Binder design against a nucleotidyltransferase-like protein from Bacteroidia

The target is a nucleotidyltransferase-like protein from Bacteroidia, or possibly one domain of it, with the sequence: MNKDVLFKEIVNILKKRGVEKAVLFGSFSYGKPNAESDIDLLAIKNIPEEEVRKLRIEIKKDLWVNLKSEKRAFDVIVDSEARMRRRIALGDKFYDEILNKGKILYEQ

The binder is a nanobody (VHH), starting from the sequence: QLQLVESGGGLVQAGGSMRLSCAASGTERVVPDGWHRQAPGKQRELVAKILFDITYYDDSVKGRFTISRDNTKNTVYLQMNSLKVEDTAVYYCAANEGLLVDPPYWGQGTQVTVSS

Structure prediction before any mutation:
Amino acid sequence: MNKDVLFKEIVNILKKRGVEKAVLFGSFSYGKPNAESDIDLLAIKNIPEEEVRKLRIEIKKDLWVNLKSEKRAFDVIVDSEARMRRRIALGDKFYDEILNKGKILYEQ
Amino acid sequence: QLQLVESGGGLVQAGGSMRLSCAASGTERVVPDGWHRQAPGKQRELVAKILFDITYYDDSVKGRFTISRDNTKNTVYLQMNSLKVEDTAVYYCAANEGLLVDPPYWGQGTQVTVSS
Repeated sequence: MNKDVLFKEIVNILKKRGVEKAVLFGSFSYGKPNAESDIDLLAIKNIPEEEVRKLRIEIKKDLWVNLKSEKRAFDVIVDSEARMRRRIALGDKFYDEILNKGKILYEQ
Repeated sequence: QLQLVESGGGLVQAGGSMRLSCAASGTERVVPDGWHRQAPGKQRELVAKILFDITYYDDSVKGRFTISRDNTKNTVYLQMNSLKVEDTAVYYCAANEGLLVDPPYWGQGTQVTVSS
């Protein structure tokens, strides 16, 4: 699959699940990905924190079902809007990397 | 065709202020999201970035520089206050062009020169 088409499909999948903000990180954002590199995704939705795990599972299922011909793993991190902002305010190292090096896929 | 048009650079005395603009145009998704700079003999470095509505600044410019974005105009701004000689550099805006374009798409750069 062409990489531009692949990421358009990823965005479509995330939007169908009501993800409001999406960020690409890891080697596809700021490294030199190879054939074995994971696609690392951050997905943010304004939901209660207890709903986050269910959303992550659904997103991983949708990615697997729709993109199984793509021979690489997806590393999906899902966070609520509230938890993201709290972690940023506390200086969370993951969010420091995201703020410094991440690539916005979309925002609502 | 994607175009990034940078403006606002020039010569300013130390302690002064300057505002840079970067407008993106074209039919593709272009998300101007940050400013980098490159001083002579140095690597290009991140100055400021917007992730959603959250701003990020290099420690060297915190409290002096402000990044903002107007999504209706597809334009990003950098307000630079209390300028120092060490802020002298070519300033580049950055935008995504396509979801997989590596490296980020860069503007042509605008020179900022801070004199003492």

The site on the target combines strand residues (Lys21 to Leu24, Ile44 and Lys103 to Glu107) with helical ones, including Lys3, Phe7, Glu81, Met84, Arg85, Ile88, Asp96, Leu99 and Asn100. All structures here are models, and every effect on binding is a prediction drawn from them, not a measurement. The starting nanobody, which cannot be placed reliably on the target, is the first parent sequence, the name used for the best design at each stage.

1. Changing proline 32 to glutamine in CDR1, with aspartate 53 to serine and isoleucine 54 to phenylalanine in CDR2, gives a variant predicted to bind more tightly. A defined pose appears, in which binder Phe54 lies against target Glu81, Met84, Arg85, Ile88 and Leu99, and binder Ser53 hydrogen-bonds to target Arg85. Binder Gln32 makes no consistent contact. An aromatic ring plausibly suits this patch of nonpolar residues and the aliphatic stems of charged ones, although the contributions of the changes cannot be separated. All three are carried forward.

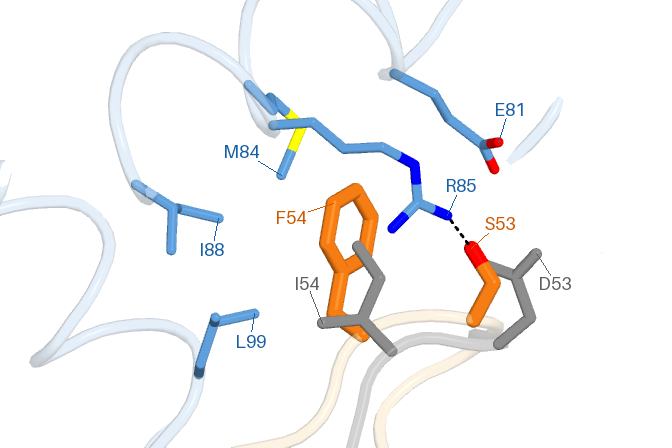
Isoleucine 54 to phenylalanine and aspartate 53 to serine, with old side chains in gray, new ones in orange, and target Glu81, Met84, Arg85, Ile88 and Leu99 in blue. The close-ups each come from a single predicted structure, whose polar contacts are dashed; the description keeps to bonds found in a majority of the models.

2. With leucine 51 to methionine in CDR2 and asparagine 96 to glutamine in CDR3, computed binding goes up. Binder Met51 keeps the leucine's contacts with target Val23, Leu99 and Ile104 and adds Gly102. Whereas binder Asn96 only grazes target Lys103, Gln96 rests against Lys103 and Ile104 and hydrogen-bonds to the Ile104 backbone. Each new side chain is longer but chemically similar, so extra reach may help at either position. This variant becomes the parent sequence.

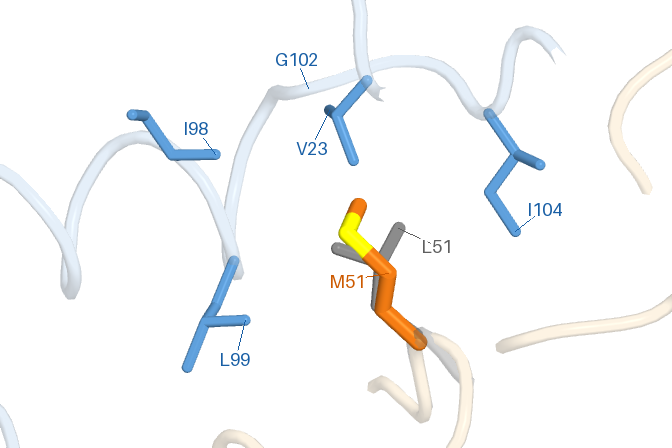
Leucine 51 to methionine, beside target Val23, Ile98, Leu99, Gly102 and Ile104.

3. Changing binder phenylalanine 54 to tyrosine and CDR3 leucine 99 to glycine is predicted to be strongly deleterious. In the parent sequence, Phe54 occupies the target's helical patch and binder Leu99 touches target Leu105; the variant has no reliable pose. A hydroxyl added in largely nonpolar surroundings, the loss of a hydrophobic side chain, or both could be responsible. Neither change is kept.

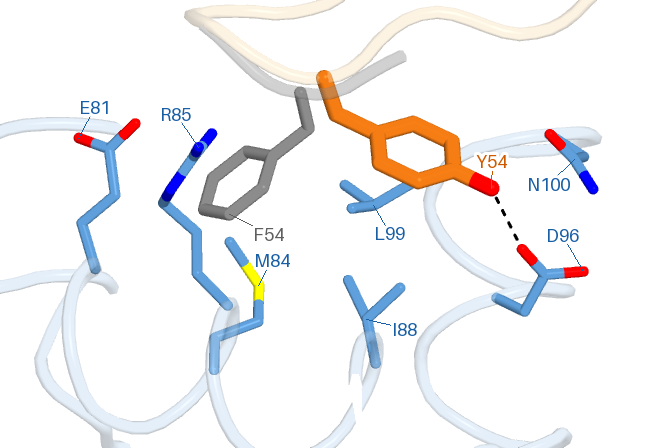
Phenylalanine 54 to tyrosine, with target residues including Met84, Arg85, Ile88 and Leu99.

4. A variant combining glutamate 28 to leucine in CDR1 with leucine 99 to glycine and leucine 100 to aspartate in CDR3 is predicted to bind much more weakly. Binder position 28 has no stable contact before or after. Binder Gly99 trades side-chain packing on target Leu105 for a hydrogen bond between backbones, and the previously unengaged position 100 just brushes target Ile104. Binder Tyr56 also loses its packing on target Asp96, as does binder Gln96 on target Lys103. The new bond apparently cannot offset these losses, and the parent sequence stands.

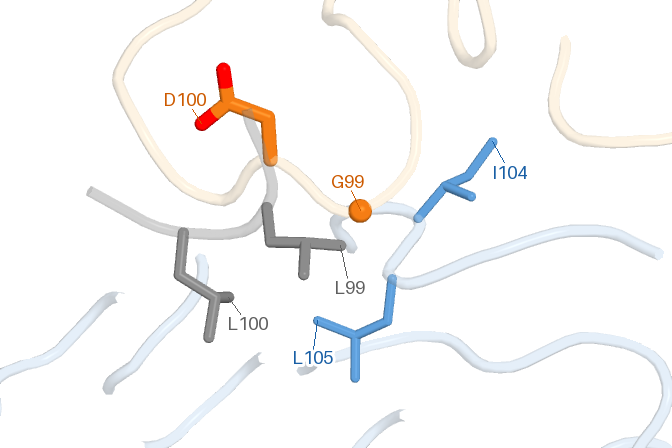
Leucine 99 to glycine and leucine 100 to aspartate near target Ile104 and Leu105, with the old binder laid onto the new pose.

5. On its own, phenylalanine 52 to glutamine in CDR2 is computed to be highly unfavorable. Binder Phe52 lies across target strand residues Lys21, Val23, Ile44, Ile104 and Glu107, and with glutamine the nanobody can no longer be placed with confidence. A flexible polar amide probably cannot cover the valine and isoleucines as a broad ring does. Phe52 is retained.

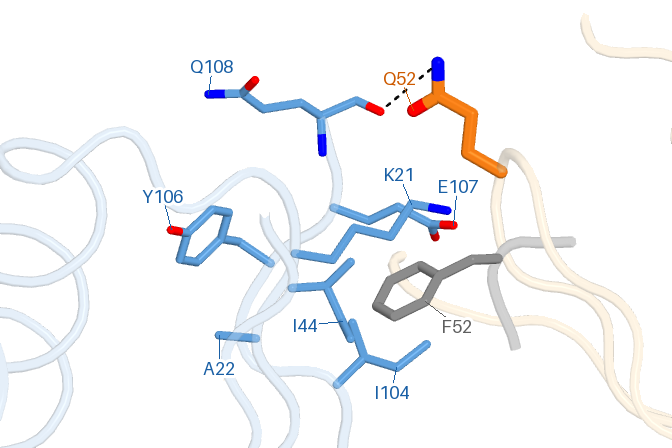
Phenylalanine 52 to glutamine, with target residues including Lys21, Ile44, Ile104 and Glu107.

6. When methionine 51 to isoleucine accompanies phenylalanine 54 to tyrosine, computed binding goes down sharply. The original binder residues cover adjoining patches that share target Leu99, whereas the variant has no dependable pose. Branched isoleucine may fit less readily than flexible methionine, but the tyrosine could also account for the result. The parent sequence is unchanged.

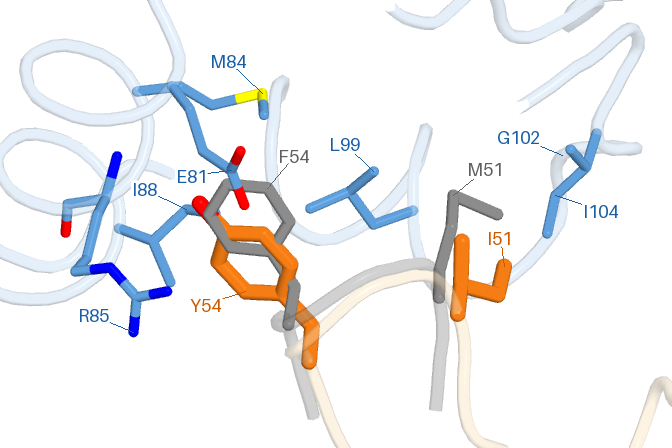
Phenylalanine 54 to tyrosine and methionine 51 to isoleucine, with target residues including Met84, Ile88, Leu99 and Ile104.

7. Serine 53 to asparagine with tyrosine 56 to histidine, both in CDR2, is predicted to be deleterious. Binder position 53 still hydrogen-bonds to target Arg85, now through the binder backbone. Binder Tyr56 spans target Asp96, Leu99 and Asn100, while His56 reaches only Asn100. The smaller ring's reduced coverage is a plausible cause, though the asparagine may contribute. Both changes are dropped.

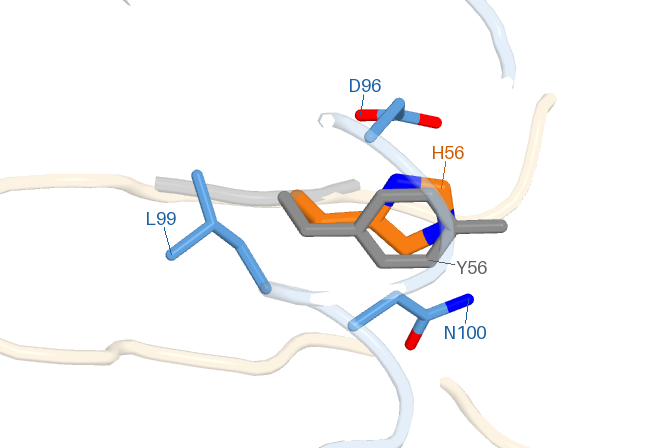
Tyrosine 56 to histidine, beside target Asp96, Leu99 and Asn100.

8. Changing phenylalanine 52 to serine and leucine 100 to aspartate makes computed binding fall steeply. No trustworthy pose remains. Binder Leu100 has no lasting contact in the parent sequence, so removal of the Phe52 ring from the target's strands is the likelier cause, in keeping with variant 5. The parent sequence is retained.

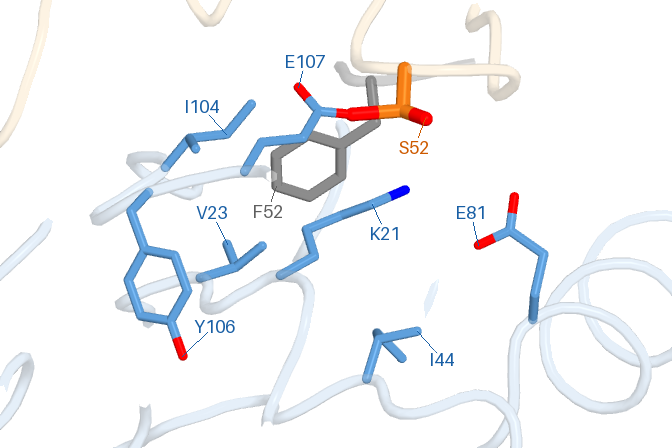
Phenylalanine 52 to serine, with target residues including Lys21, Val23, Ile44 and Ile104.

9. The variant carrying valine 31 to tryptophan in CDR1 and glutamine 96 to phenylalanine is predicted to bind more weakly. Binder Trp31 keeps the valine's contact with target Ile104 and adds Glu107. Binder Phe96 still meets target Lys103 but loses both the packing and the hydrogen bond with Ile104. A phenyl ring cannot replace an amide as a partner for the target backbone, which may outweigh any gain from tryptophan. Neither change is adopted.

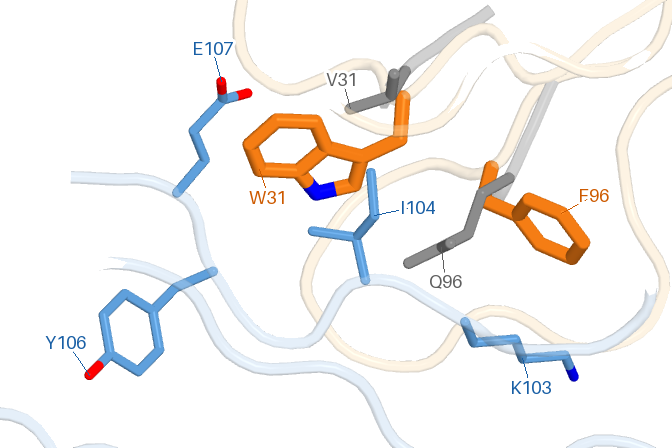
Valine 31 to tryptophan and glutamine 96 to phenylalanine, near target Lys103, Ile104, Tyr106 and Glu107.

10. Together, phenylalanine 54 to leucine and glutamine 96 to asparagine are computed to be unfavorable. Binder Leu54 touches the same target residues as the ring, but the shorter Asn96 loses steady contact with target Lys103 and Ile104. Hydrogen bonds involving backbone atoms appear between binder Lys49 and target Leu99, and between binder Ser53 and target Glu81. They seem insufficient to compensate for shorter reach at 96 or a smaller surface at 54, and the variant is set aside.

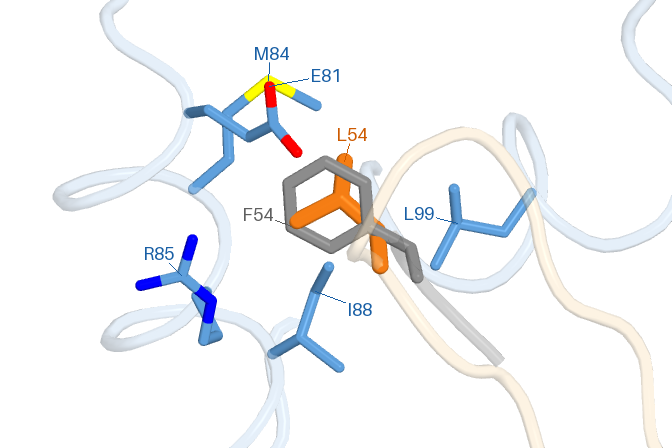
Phenylalanine 54 to leucine, among target Glu81, Met84, Arg85, Ile88 and Leu99.

11. The single change of proline 103 to serine in CDR3 is predicted to be beneficial. Neither residue contacts the target consistently, so the effect appears indirect. Binder Leu99 gains packing against target Phe7 and Leu24, and its backbone now hydrogen-bonds to target Lys103. In this model, binder Leu100 also lies against target Lys3 and Phe7. Removing proline's backbone constraint may let the loop settle more closely on the target. This variant becomes the parent sequence.

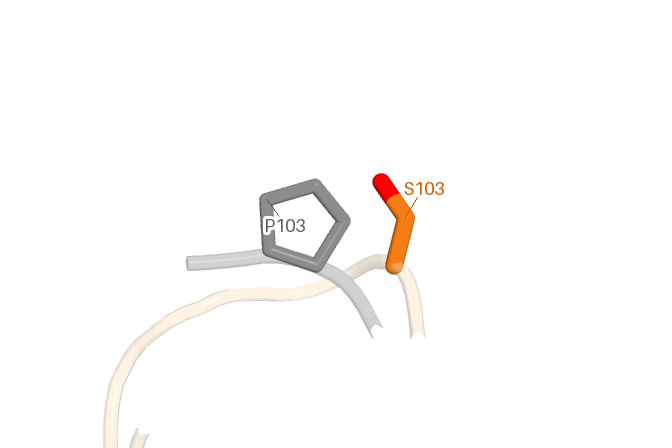
Proline 103 to serine, with no target residue near enough to be drawn.

12. With binder leucine 99 to glutamine alone, computed binding goes down. Gln99 touches target Val11 in place of Phe7, Leu24 and Leu105, and the backbone bond to target Lys103 disappears. Binder Leu100 moves from target Lys3 and Phe7 to Asp4. Although binder Ser53 and Tyr56 gain contacts, the result suggests that this hydrophobic patch is poorly served by a polar amide. Leucine is kept.

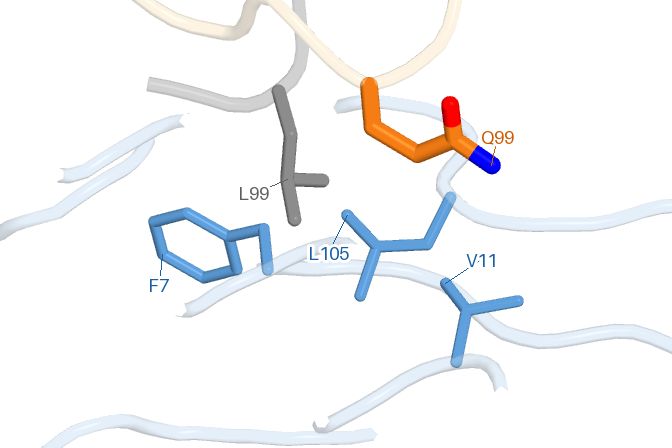
Leucine 99 to glutamine near target Phe7, Val11 and Leu105, with the old binder laid onto the new pose.

13. Changing lysine 49 to valine, phenylalanine 52 to arginine and phenylalanine 54 to tryptophan, all in CDR2, is predicted to be severely deleterious. The variant lacks a credible pose. Binder Lys49 lies against target Asn100 and hydrogen-bonds to its backbone, a bond that a valine side chain cannot make. Arginine would bring charge to the nonpolar strand patch, and tryptophan may crowd the helical one. Any of these could contribute, and none is carried forward.

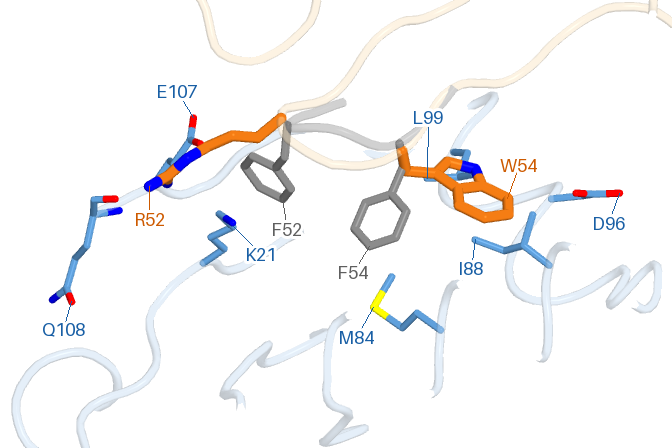
Phenylalanine 54 to tryptophan and phenylalanine 52 to arginine, laid onto the earlier design's pose near target Lys21, Met84, Ile88, Leu99 and Glu107.

14. A variant with only phenylalanine 54 to tyrosine is predicted to bind far more weakly. Binder Tyr54 still meets target Met84, Arg85, Ile88 and Leu99, and exchanges packing on Glu81 for a hydrogen bond to its backbone. Elsewhere, binder Tyr56 loses target Asp96 and binder Leu99 loses target Leu24. Accommodating the hydroxyl may disturb the wider fit, though these modest differences do not fully explain so large an effect. Tyrosine may therefore have sufficed to impair variants 3 and 6. Phe54 stays.

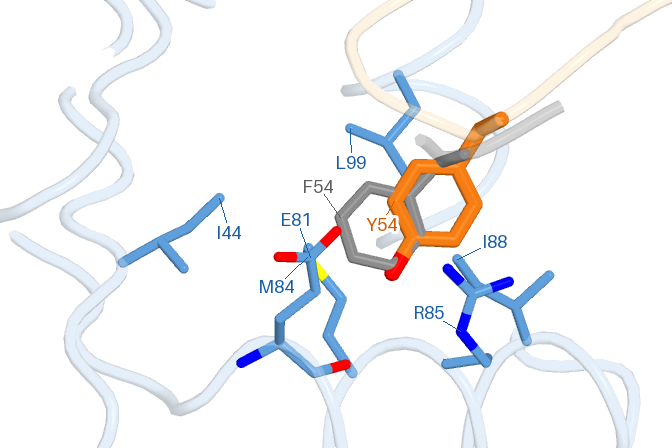
Phenylalanine 54 to tyrosine, among target Ile44, Glu81, Met84, Arg85, Ile88 and Leu99.

15. Methionine 51 to isoleucine, leucine 99 to glycine and leucine 100 to asparagine are jointly computed to be very unfavorable. Binder Ile51 keeps target Leu99 and Ile104 but loses Val23 and Gly102. Binder Gly99 has only a backbone hydrogen bond with target Leu105, and binder Asn100 skims target Asp4 instead of covering Lys3 and Phe7. The loss of nonpolar packing in both loops probably outweighs new contacts from binder Val31, Lys49 and Ser53. The parent sequence stands.

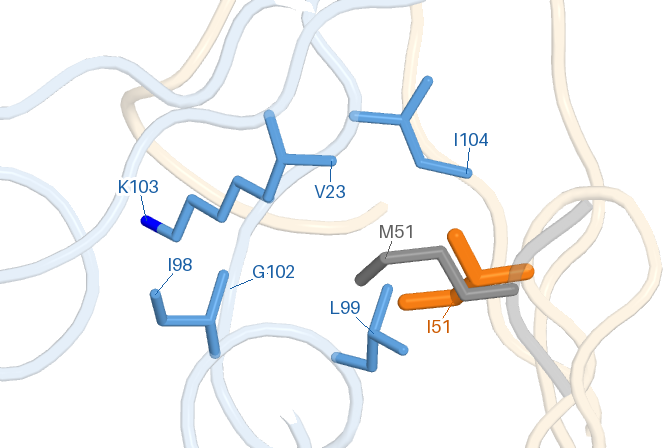
Methionine 51 to isoleucine, with target residues including Val23, Leu99, Gly102 and Ile104.

16. On changing methionine 51 to glycine, phenylalanine 54 to leucine and leucine 99 to phenylalanine, computed binding goes down greatly. The nanobody shifts: its Leu54 leaves the helices for target Lys21, Ile104 and Glu107, while its Phe52 loses target Lys21, Val23 and Ile44. Binder Gly51 scarcely reaches the surface, and binder Phe99 keeps target Phe7 and Leu105 but not Leu24. Despite new hydrogen bonds from binder Lys49 and Phe52, the smaller CDR2 side chains may be unable to hold the original arrangement. The variant is discarded.

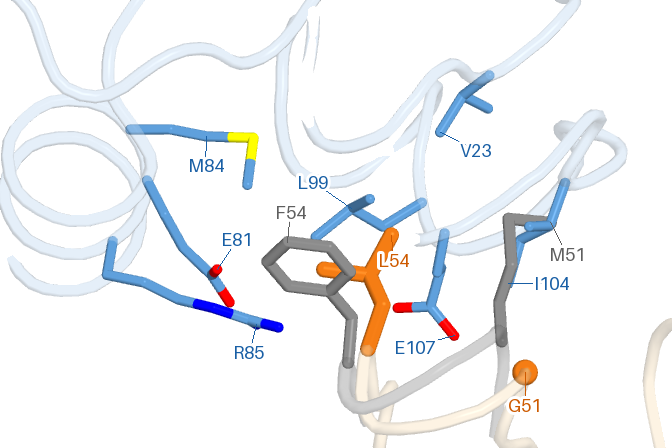
Phenylalanine 54 to leucine and methionine 51 to glycine near target Val23, Met84, Leu99, Ile104 and Glu107, with the old binder laid onto the new pose.

17. Combining phenylalanine 54 to isoleucine with glycine 98 to glutamate and leucine 99 to phenylalanine in CDR3 is predicted to be strongly deleterious. The pose moves, and binder Ile54 loses target Glu81. Binder Glu98 meets target Tyr106, where the glycine only grazed Lys103. Binder Phe99 turns to target Lys8 and Val11, and binder Leu100 leaves target Lys3 and Phe7. Gains elsewhere, including a salt bridge from binder Arg69 to target Glu107, apparently do not repay the displaced packing. No single change can be blamed, and none is kept.

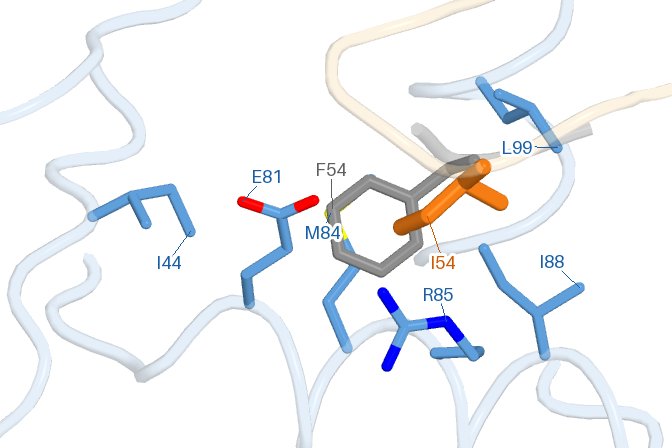
Phenylalanine 54 to isoleucine, among target Ile44, Glu81, Met84, Arg85, Ile88 and Leu99.

The best design overall is variant 11, which carries Gln32, Met51, Ser53, Phe54, Gln96 and Ser103. It is predicted to bind far more tightly than the starting nanobody, and its interface is modelled with moderate confidence.

Its sequence is: QLQLVESGGGLVQAGGSMRLSCAASGTERVVQDGWHRQAPGKQRELVAKIMFSFTYYDDSVKGRFTISRDNTKNTVYLQMNSLKVEDTAVYYCAAQEGLLVDSPYWGQGTQVTVSS

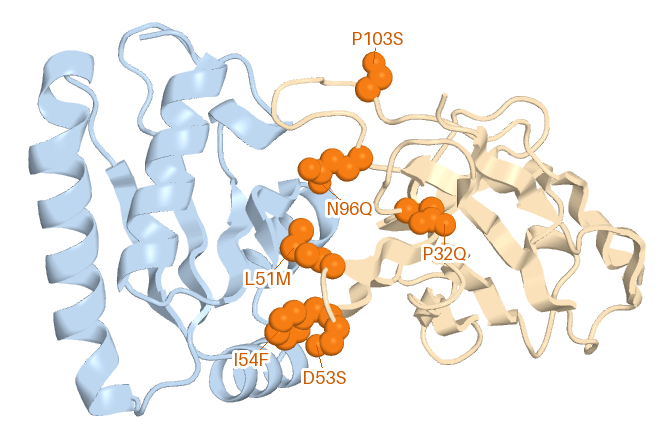
The whole final complex, with the target in pale blue, the binder in pale orange and side chains that differ from the start as orange spheres.

The predictions favor a binder whose CDR2 presents two phenylalanines: Phe52 on the target strands around Val23, Ile44 and Ile104, and Phe54 on the helical patch around Met84, Ile88 and Leu99. A long, flexible Met51 bridges these surfaces. Around this core, binder Lys49 and Ser53 supply hydrogen bonds to target Asn100 and Arg85 respectively, and the ring of binder Tyr56 covers target Asp96 and Asn100.

In CDR3, they favor an amide at 96 long enough to reach the target Ile104 backbone, and leucine at 99 against target Phe7, Leu24 and Leu105. Binder Leu100 extends this packing, the backbones of binder Leu99 and Val101 bond to target Lys103, and serine is preferred to proline at binder position 103. The clearest things to avoid in the binder, each tested alone, are glutamine at 52 or 99 and tyrosine at 54. Combined changes also argue, less directly, against shortening side chains 51, 56 or 96, and against giving up hydrophobic packing in return for additional polar contacts.